A binder for this site has to solve a mixed chemical problem. Part of the surface is a helix rich in alanine and leucine, with few side chains able to form hydrogen bonds, while the neighbouring loops present backbone groups, serines and charged residues. The target is an ArsR family transcriptional regulator from the Erythrobacter/Porphyrobacter group, possibly just one domain of it. Every structure and binding outcome described here was predicted by computation, not measured.

Target sequence: MSLAAAAAAQLLTIQRLEVLQLLADQPSGSANDAALCEALNAMSHVVSRDRMRELLFWLQAQGALHVLDLRMSSGMIVATLTERGHDIARGRSRIAGVAAIDGREA

Starting design, a 73-residue minibinder: SIEEQLKIVEEYLKEKKWTINVRLILRAMKNAFKVKKEEGITEITKEEIKEAVDVLIKELDEDSRKAKGGGNQ

The starting design laid its second and third helices against the target's N-terminal helix and the loop around target Ser48. Each candidate made several changes to the best binder so far, called the reference.

The first candidate combined E39Q, D63Q and G70E, and predicted binding stayed about the same. Binder Asp63 had hydrogen-bonded to the side chain and backbone of target Ser48. The longer Gln63 bonded to target Gln15 instead, while still resting against target Val47 and Arg51, perhaps an even trade. Neither of the other new side chains found a lasting partner.

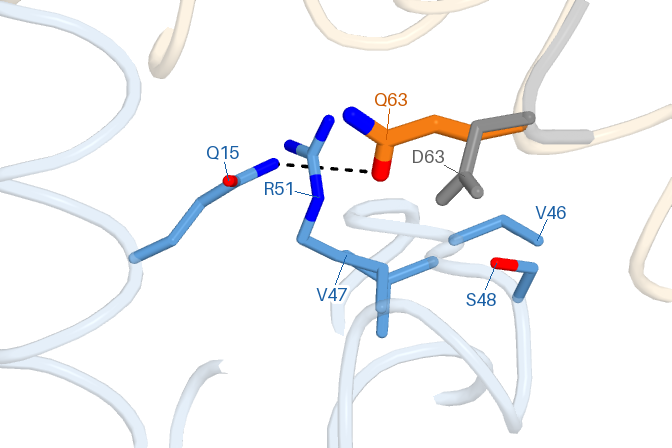
D63Q near target Gln15, Ser48 and Arg51, with the old side chain gray, the new one orange and target residues blue. Here and below, any dashes link polar atoms that lie close in one sampled model; the text goes by what most predictions agree on, which may be fewer bonds.

With R27Y, A52V and K66H, predicted binding was far weaker. Binder Tyr27 kept the arginine's contact with target Ile14 and added a hydrogen bond to the backbone of target Ala100, but His66 left target Ser48. Val52 still met target Leu3 and Ala4, yet binder Met29, Val55 and Leu56 all lost contacts along that helix. The extra bulk at 52 may have wedged the helices apart.

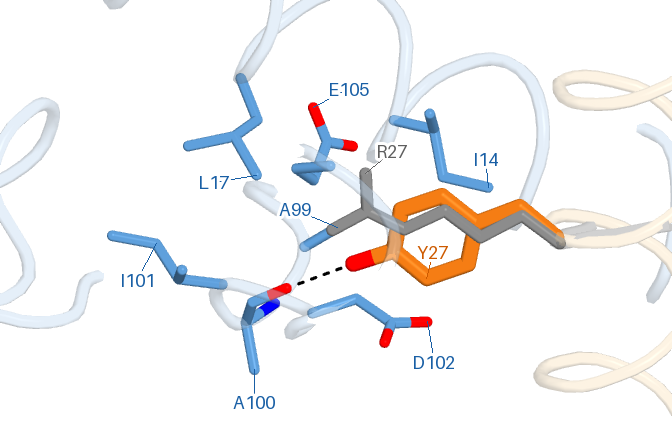
R27Y with target Ile14, Ala100 and Asp102.

V35L, E39K and I44L left predicted binding essentially unchanged. Binder Leu44 settled against target Leu3, which the isoleucine had only grazed, and binder Leu56 gained target Ala8. Leu35 remained marginal and Lys39 made no lasting contact. Adding a little nonpolar contact brought no evident benefit here.

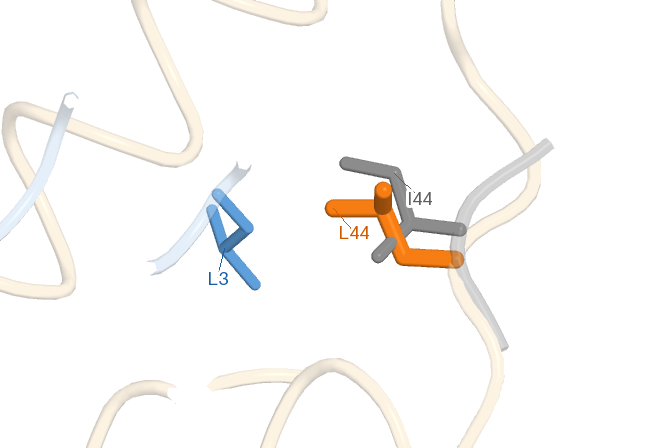
I44L beside target Leu3.

The next candidate carried R23A, R27Q, A28N and E39N, and its predicted binding was much weaker. Binder Ala28 had sat against target Gln10 and Leu11. Asn28 also reached target Ile14 and bonded to the backbone of target Leu11, but binder Leu56 lost its hold on that leucine. A larger, polar group may fit poorly in this close packing, although the accompanying changes could share the responsibility.

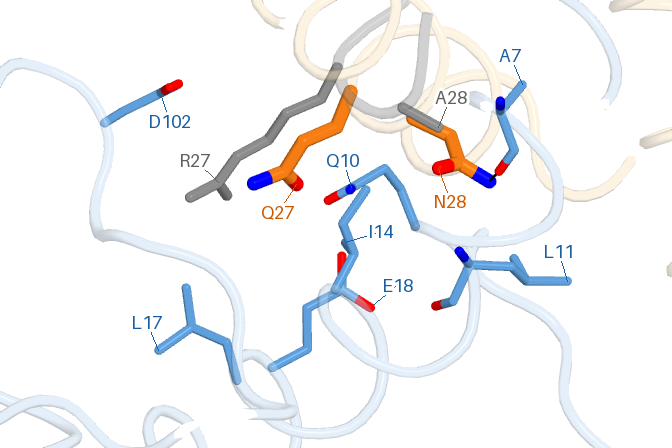
A28N and R27Q near target Gln10, Leu11 and Ile14.

Predicted binding was weaker with N21D, R23Y, F33Q and A67S. Binder Asn21 had been hydrogen-bonded to the backbone at target Ser44 and Val46, whereas Asp21 bonded to that of target His45. Gln33 scarcely reached target Leu3, where the phenylalanine had rested, and Ser67 lost the alanine's contact with target Ser48. Both the loop and the helix were therefore disturbed.

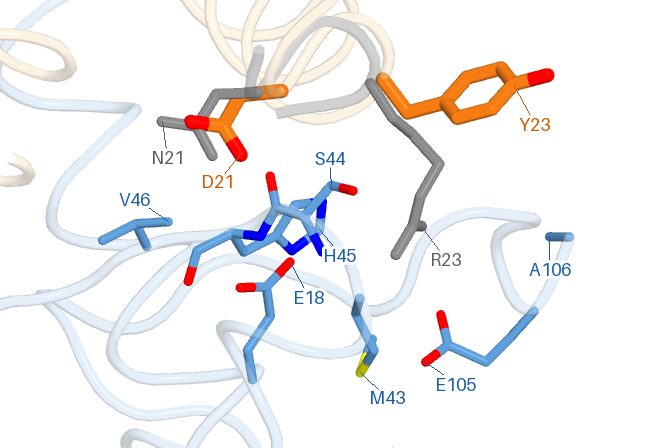
N21D and R23Y near target Ser44, His45 and Val46.

E39D, K66Y and A67L also gave weaker predicted binding. Binder Tyr66 lay against target Ser48 as the lysine had, while Leu67 met target Val46 in place of Ser48. Asp39 lost a faint contact with target Met1. These modest differences did not clearly explain the result.

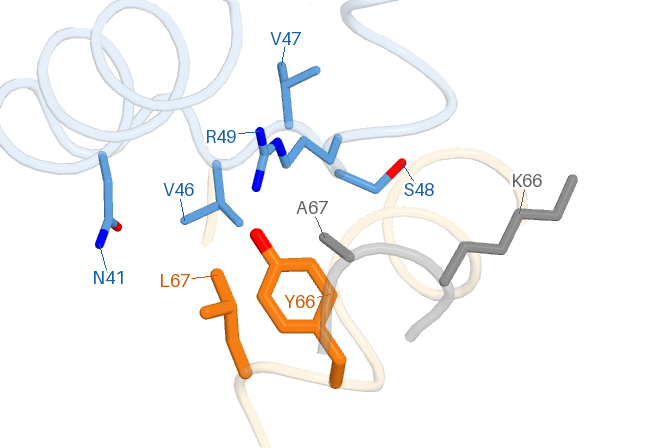
A67L and K66Y near target Val46 and Ser48, with the old binder laid onto the new pose.

When R23N, E48A and L56Y were combined, predicted binding became far weaker. Binder Leu56 had spanned target Ala7 and Leu11, but Tyr56 retained only the leucine. Binder Leu60 also came away from target Leu11, and binder Ser64 from target Val46. The other changed positions had been marginal, so a plausible inference is that the rigid ring displaced the binder's third helix.

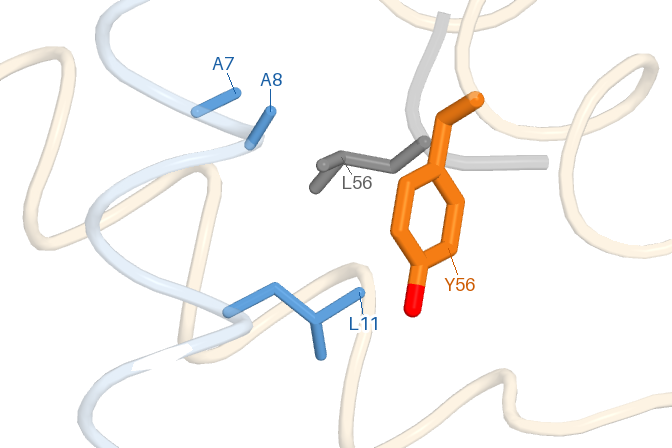
L56Y facing target Ala7, Ala8 and Leu11.

For A32S, V35Q, L56K and A67M, predicted binding was again much weaker. No reliable bound arrangement emerged, so the new contacts could not be read. In the reference, binder Ala32 and Leu56 had both covered target Ala7. A hydroxyl and a charge there would be costly to remove from water, which offers a possible explanation.

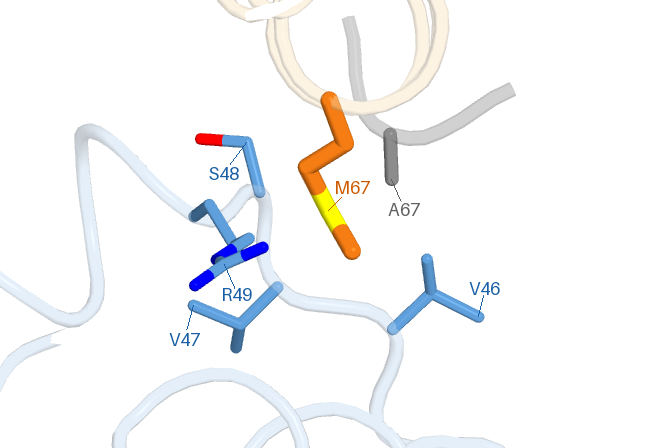
A67M near target Val46 and Ser48, with the variant laid onto the earlier design's pose.

L24I, A28M, E48A and E59R weakened predicted binding. Binder Leu24 had bridged target Leu11, Ile14 and His45, but its isomer Ile24 kept only the histidine. Met28 preserved the alanine's partners. Arg59 reached target Leu11 while bringing a positive charge close to target Arg51, and binder Leu56 slid off that leucine. Poorer packing and repulsion may both have contributed.

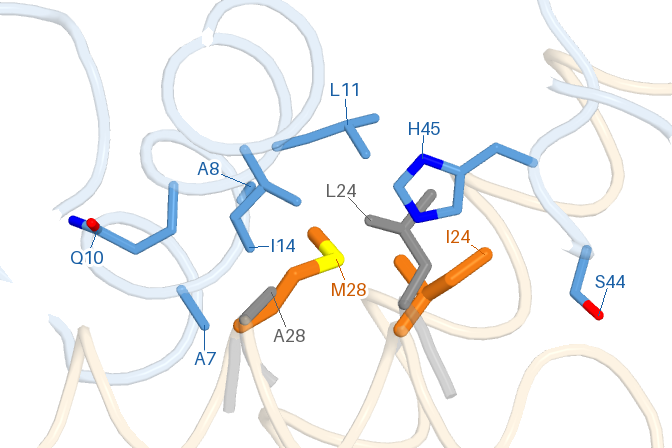
L24I and A28M near target Leu11, Ile14 and His45.

A candidate with E48D, L56V and L60I likewise showed weaker predicted binding. Binder Val56 still touched target Ala7 but fell short of target Leu11, while Ile60 kept that contact. Asp48 was as peripheral as the glutamate had been. Being nonpolar was apparently not enough at 56, where reach also seemed to matter.

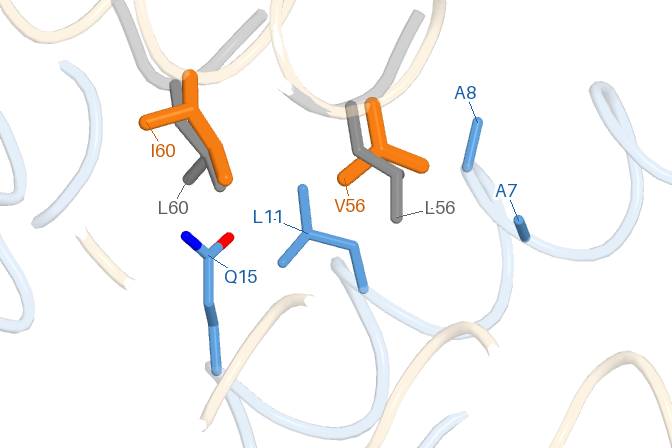
L56V and L60I facing target Ala7 and Leu11.

E39Q, E48D, D63Q and G70E together made predicted binding stronger. This time binder Gln63 kept the aspartate's hydrogen bonds to target Ser48 and lay against target Arg51, while Gln39 and Glu70 had no lasting partners. Only E48D distinguished this set from the first candidate, so it made the difference in this background. Yet Asp48 merely brushed target Leu3, and its contacts did not explain why. This candidate became the reference, with all its changes carried forward.

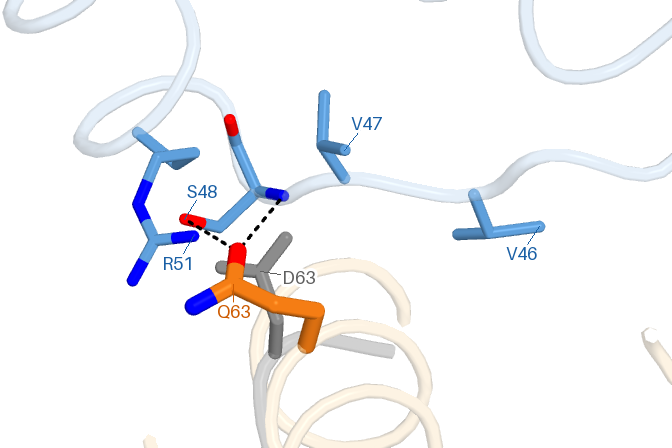
D63Q with target Val47, Ser48 and Arg51.

On that background, I20K, K34R and S64K yielded stronger predicted binding. Binder Lys34 had formed a salt bridge with target Glu105. Arg34 kept it and also lay against the glutamate, as its broad guanidinium group is well suited to do. Lys64 touched target Val46 like the serine before it, Lys20 had no stable contact, and binder Gln63 gained target Val47. The individual contributions were not separated, and the whole set passed into the new reference.

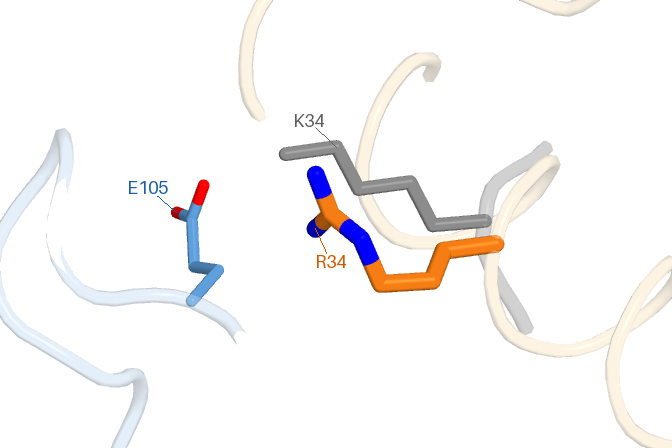
K34R beside target Glu105.

R34K, K36M, E59V and Q73N made predicted binding far weaker. Back as lysine, binder residue 34 lost target Glu105. Met36 spread over target Ser2, Leu3 and Ala6 but lacked the lysine's hydrogen bond to the backbone of target Met1. Binder Arg23 also lost a salt bridge to target Glu18, and binder Arg27 a bond to the backbone of target Ala100. New packing, including Val59 on target Leu11, apparently could not make up for these polar links.

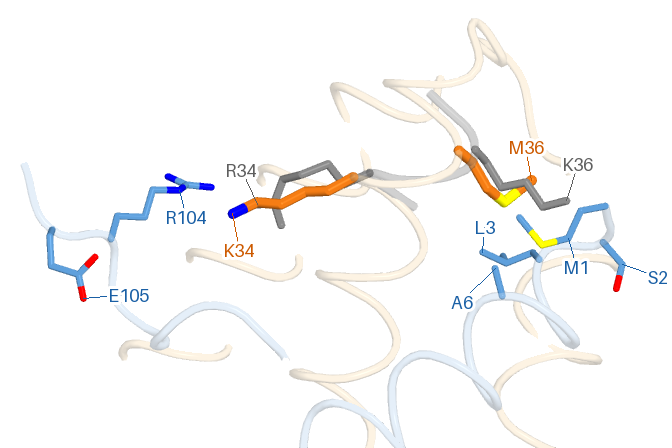
K36M and R34K with target Met1, Leu3 and Glu105.

Predicted binding was much weaker with R27Q, A32K, R34H and E70K, and the complex could not be modelled with confidence. These changes removed the binder arginines that met target Asp102 and Glu105, and put a long, charged side chain where Ala32 had fitted against target Ala6 and Ala7. They also reversed the charge of binder Glu70, which in this reference bonded to the backbone of target Arg49 and Asp50. Any of these could have mattered.

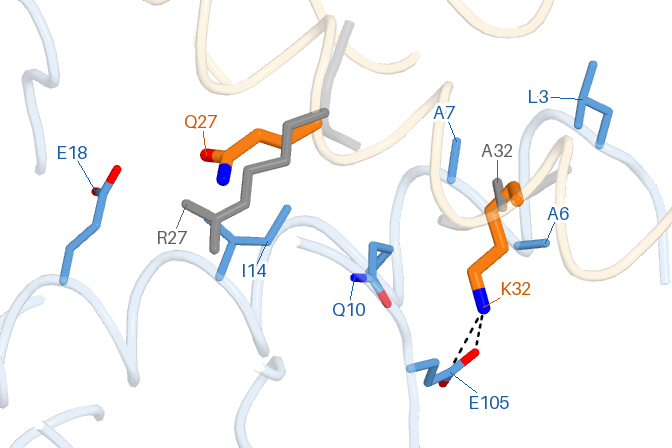
R27Q and A32K near target Ala6, Ala7 and Ile14.

The combination A52T, K66N and Q73E gave weaker predicted binding. Binder Thr52 kept the alanine's partners and added a hydrogen bond to the backbone of target Ala4, while Asn66 drew back from target Ser48. As in the candidate with Val52, binder Met29 lost target Leu3 and binder Leu56 lost target Leu11. That repetition suggested a branched side chain at 52 was too large.

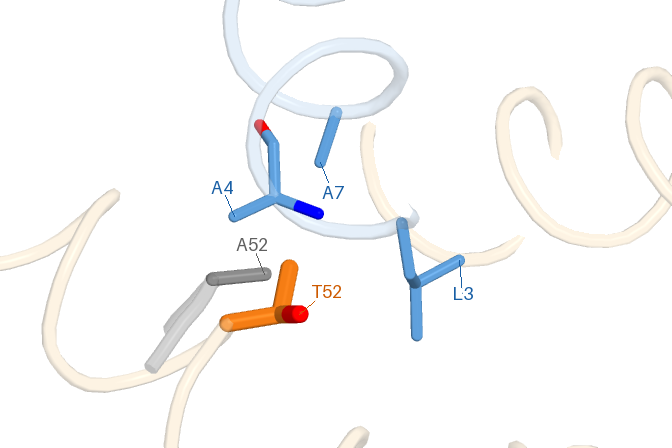
A52T against target Leu3, Ala4 and Ala7.

With R23N, F33M and K64E, predicted binding held about level. Binder Asn23 gave up the salt bridge to target Glu18, Met33 hardly reached target Leu3, and Glu64 stayed on target Val46 despite the charge reversal. Binder Gln63 lost its bonds to target Ser48, while binder Asn21 bonded to target His45 and binder Ile44 moved onto target Leu3. The lost contacts thus appeared dispensable or replaceable.

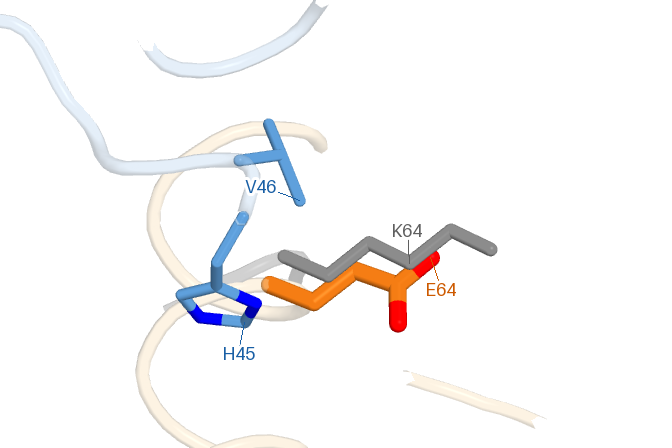
K64E near target His45 and Val46.

A28S, K36M, L56F and Q63D produced far weaker predicted binding. Binder Ser28 only skimmed target Gln10 and Leu11, and Asp63 lost the glutamine's bonds to target Ser48. Met36 again exchanged a backbone hydrogen bond for packing. Phe56 kept the leucine's partners, but binder Leu60 left target Leu11, as it had with Tyr56, suggesting that a ring at 56 crowds its neighbour.

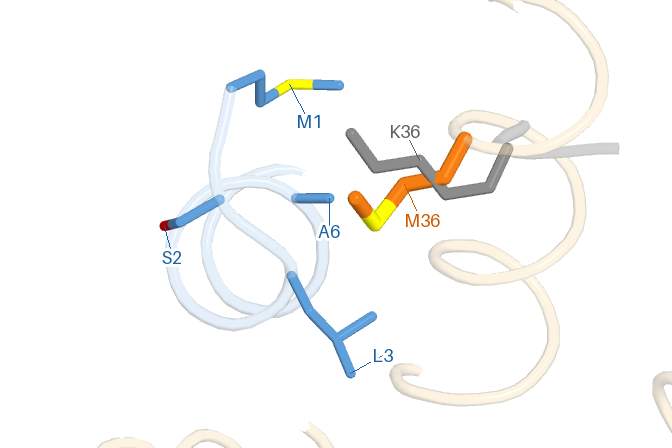
K36M with target Met1, Ser2, Leu3 and Ala6.

The best design overall was the reference carrying I20K, K34R, E39Q, E48D, D63Q, S64K and G70E. Its interface was modelled with confidence, and its predicted binding was far stronger than the starting design's.

Final design: SIEEQLKIVEEYLKEKKWTKNVRLILRAMKNAFRVKKEQGITEITKEDIKEAVDVLIKELDEQKRKAKGEGNQ

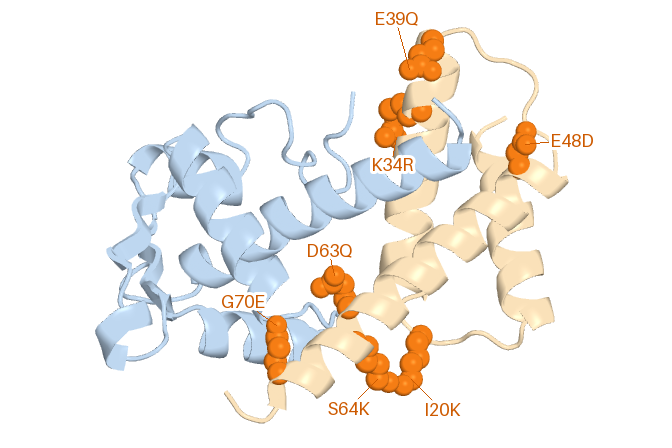
The final complex, with the target pale blue, the binder pale orange and side chains that differ from the start as orange spheres.

Although the changes were tested in groups, the predictions favor a close nonpolar fit along the target's N-terminal helix. That means small alanines at binder positions 28, 32 and 52, and leucines at 56 and 60 covering target Leu11. Around this core they favor binder Leu24 against target His45, Lys36 at the backbone of target Met1, Arg27 near target Ala100 and Asp102, and Arg34 paired with target Glu105. Binder Asn21, Gln63 and Glu70 supply polar groups for the target's loop and adjoining helix, although the bonds of Gln63 appeared replaceable, and Asp48 was favored for unclear reasons. Binder positions 23, 33, 39 and 64 looked more tolerant. The predictions argue against bulk or polarity at the core alanines, against rings, charge or shortening at 56, and against accepting a new hydrogen bond at the cost of the packing on target Leu11.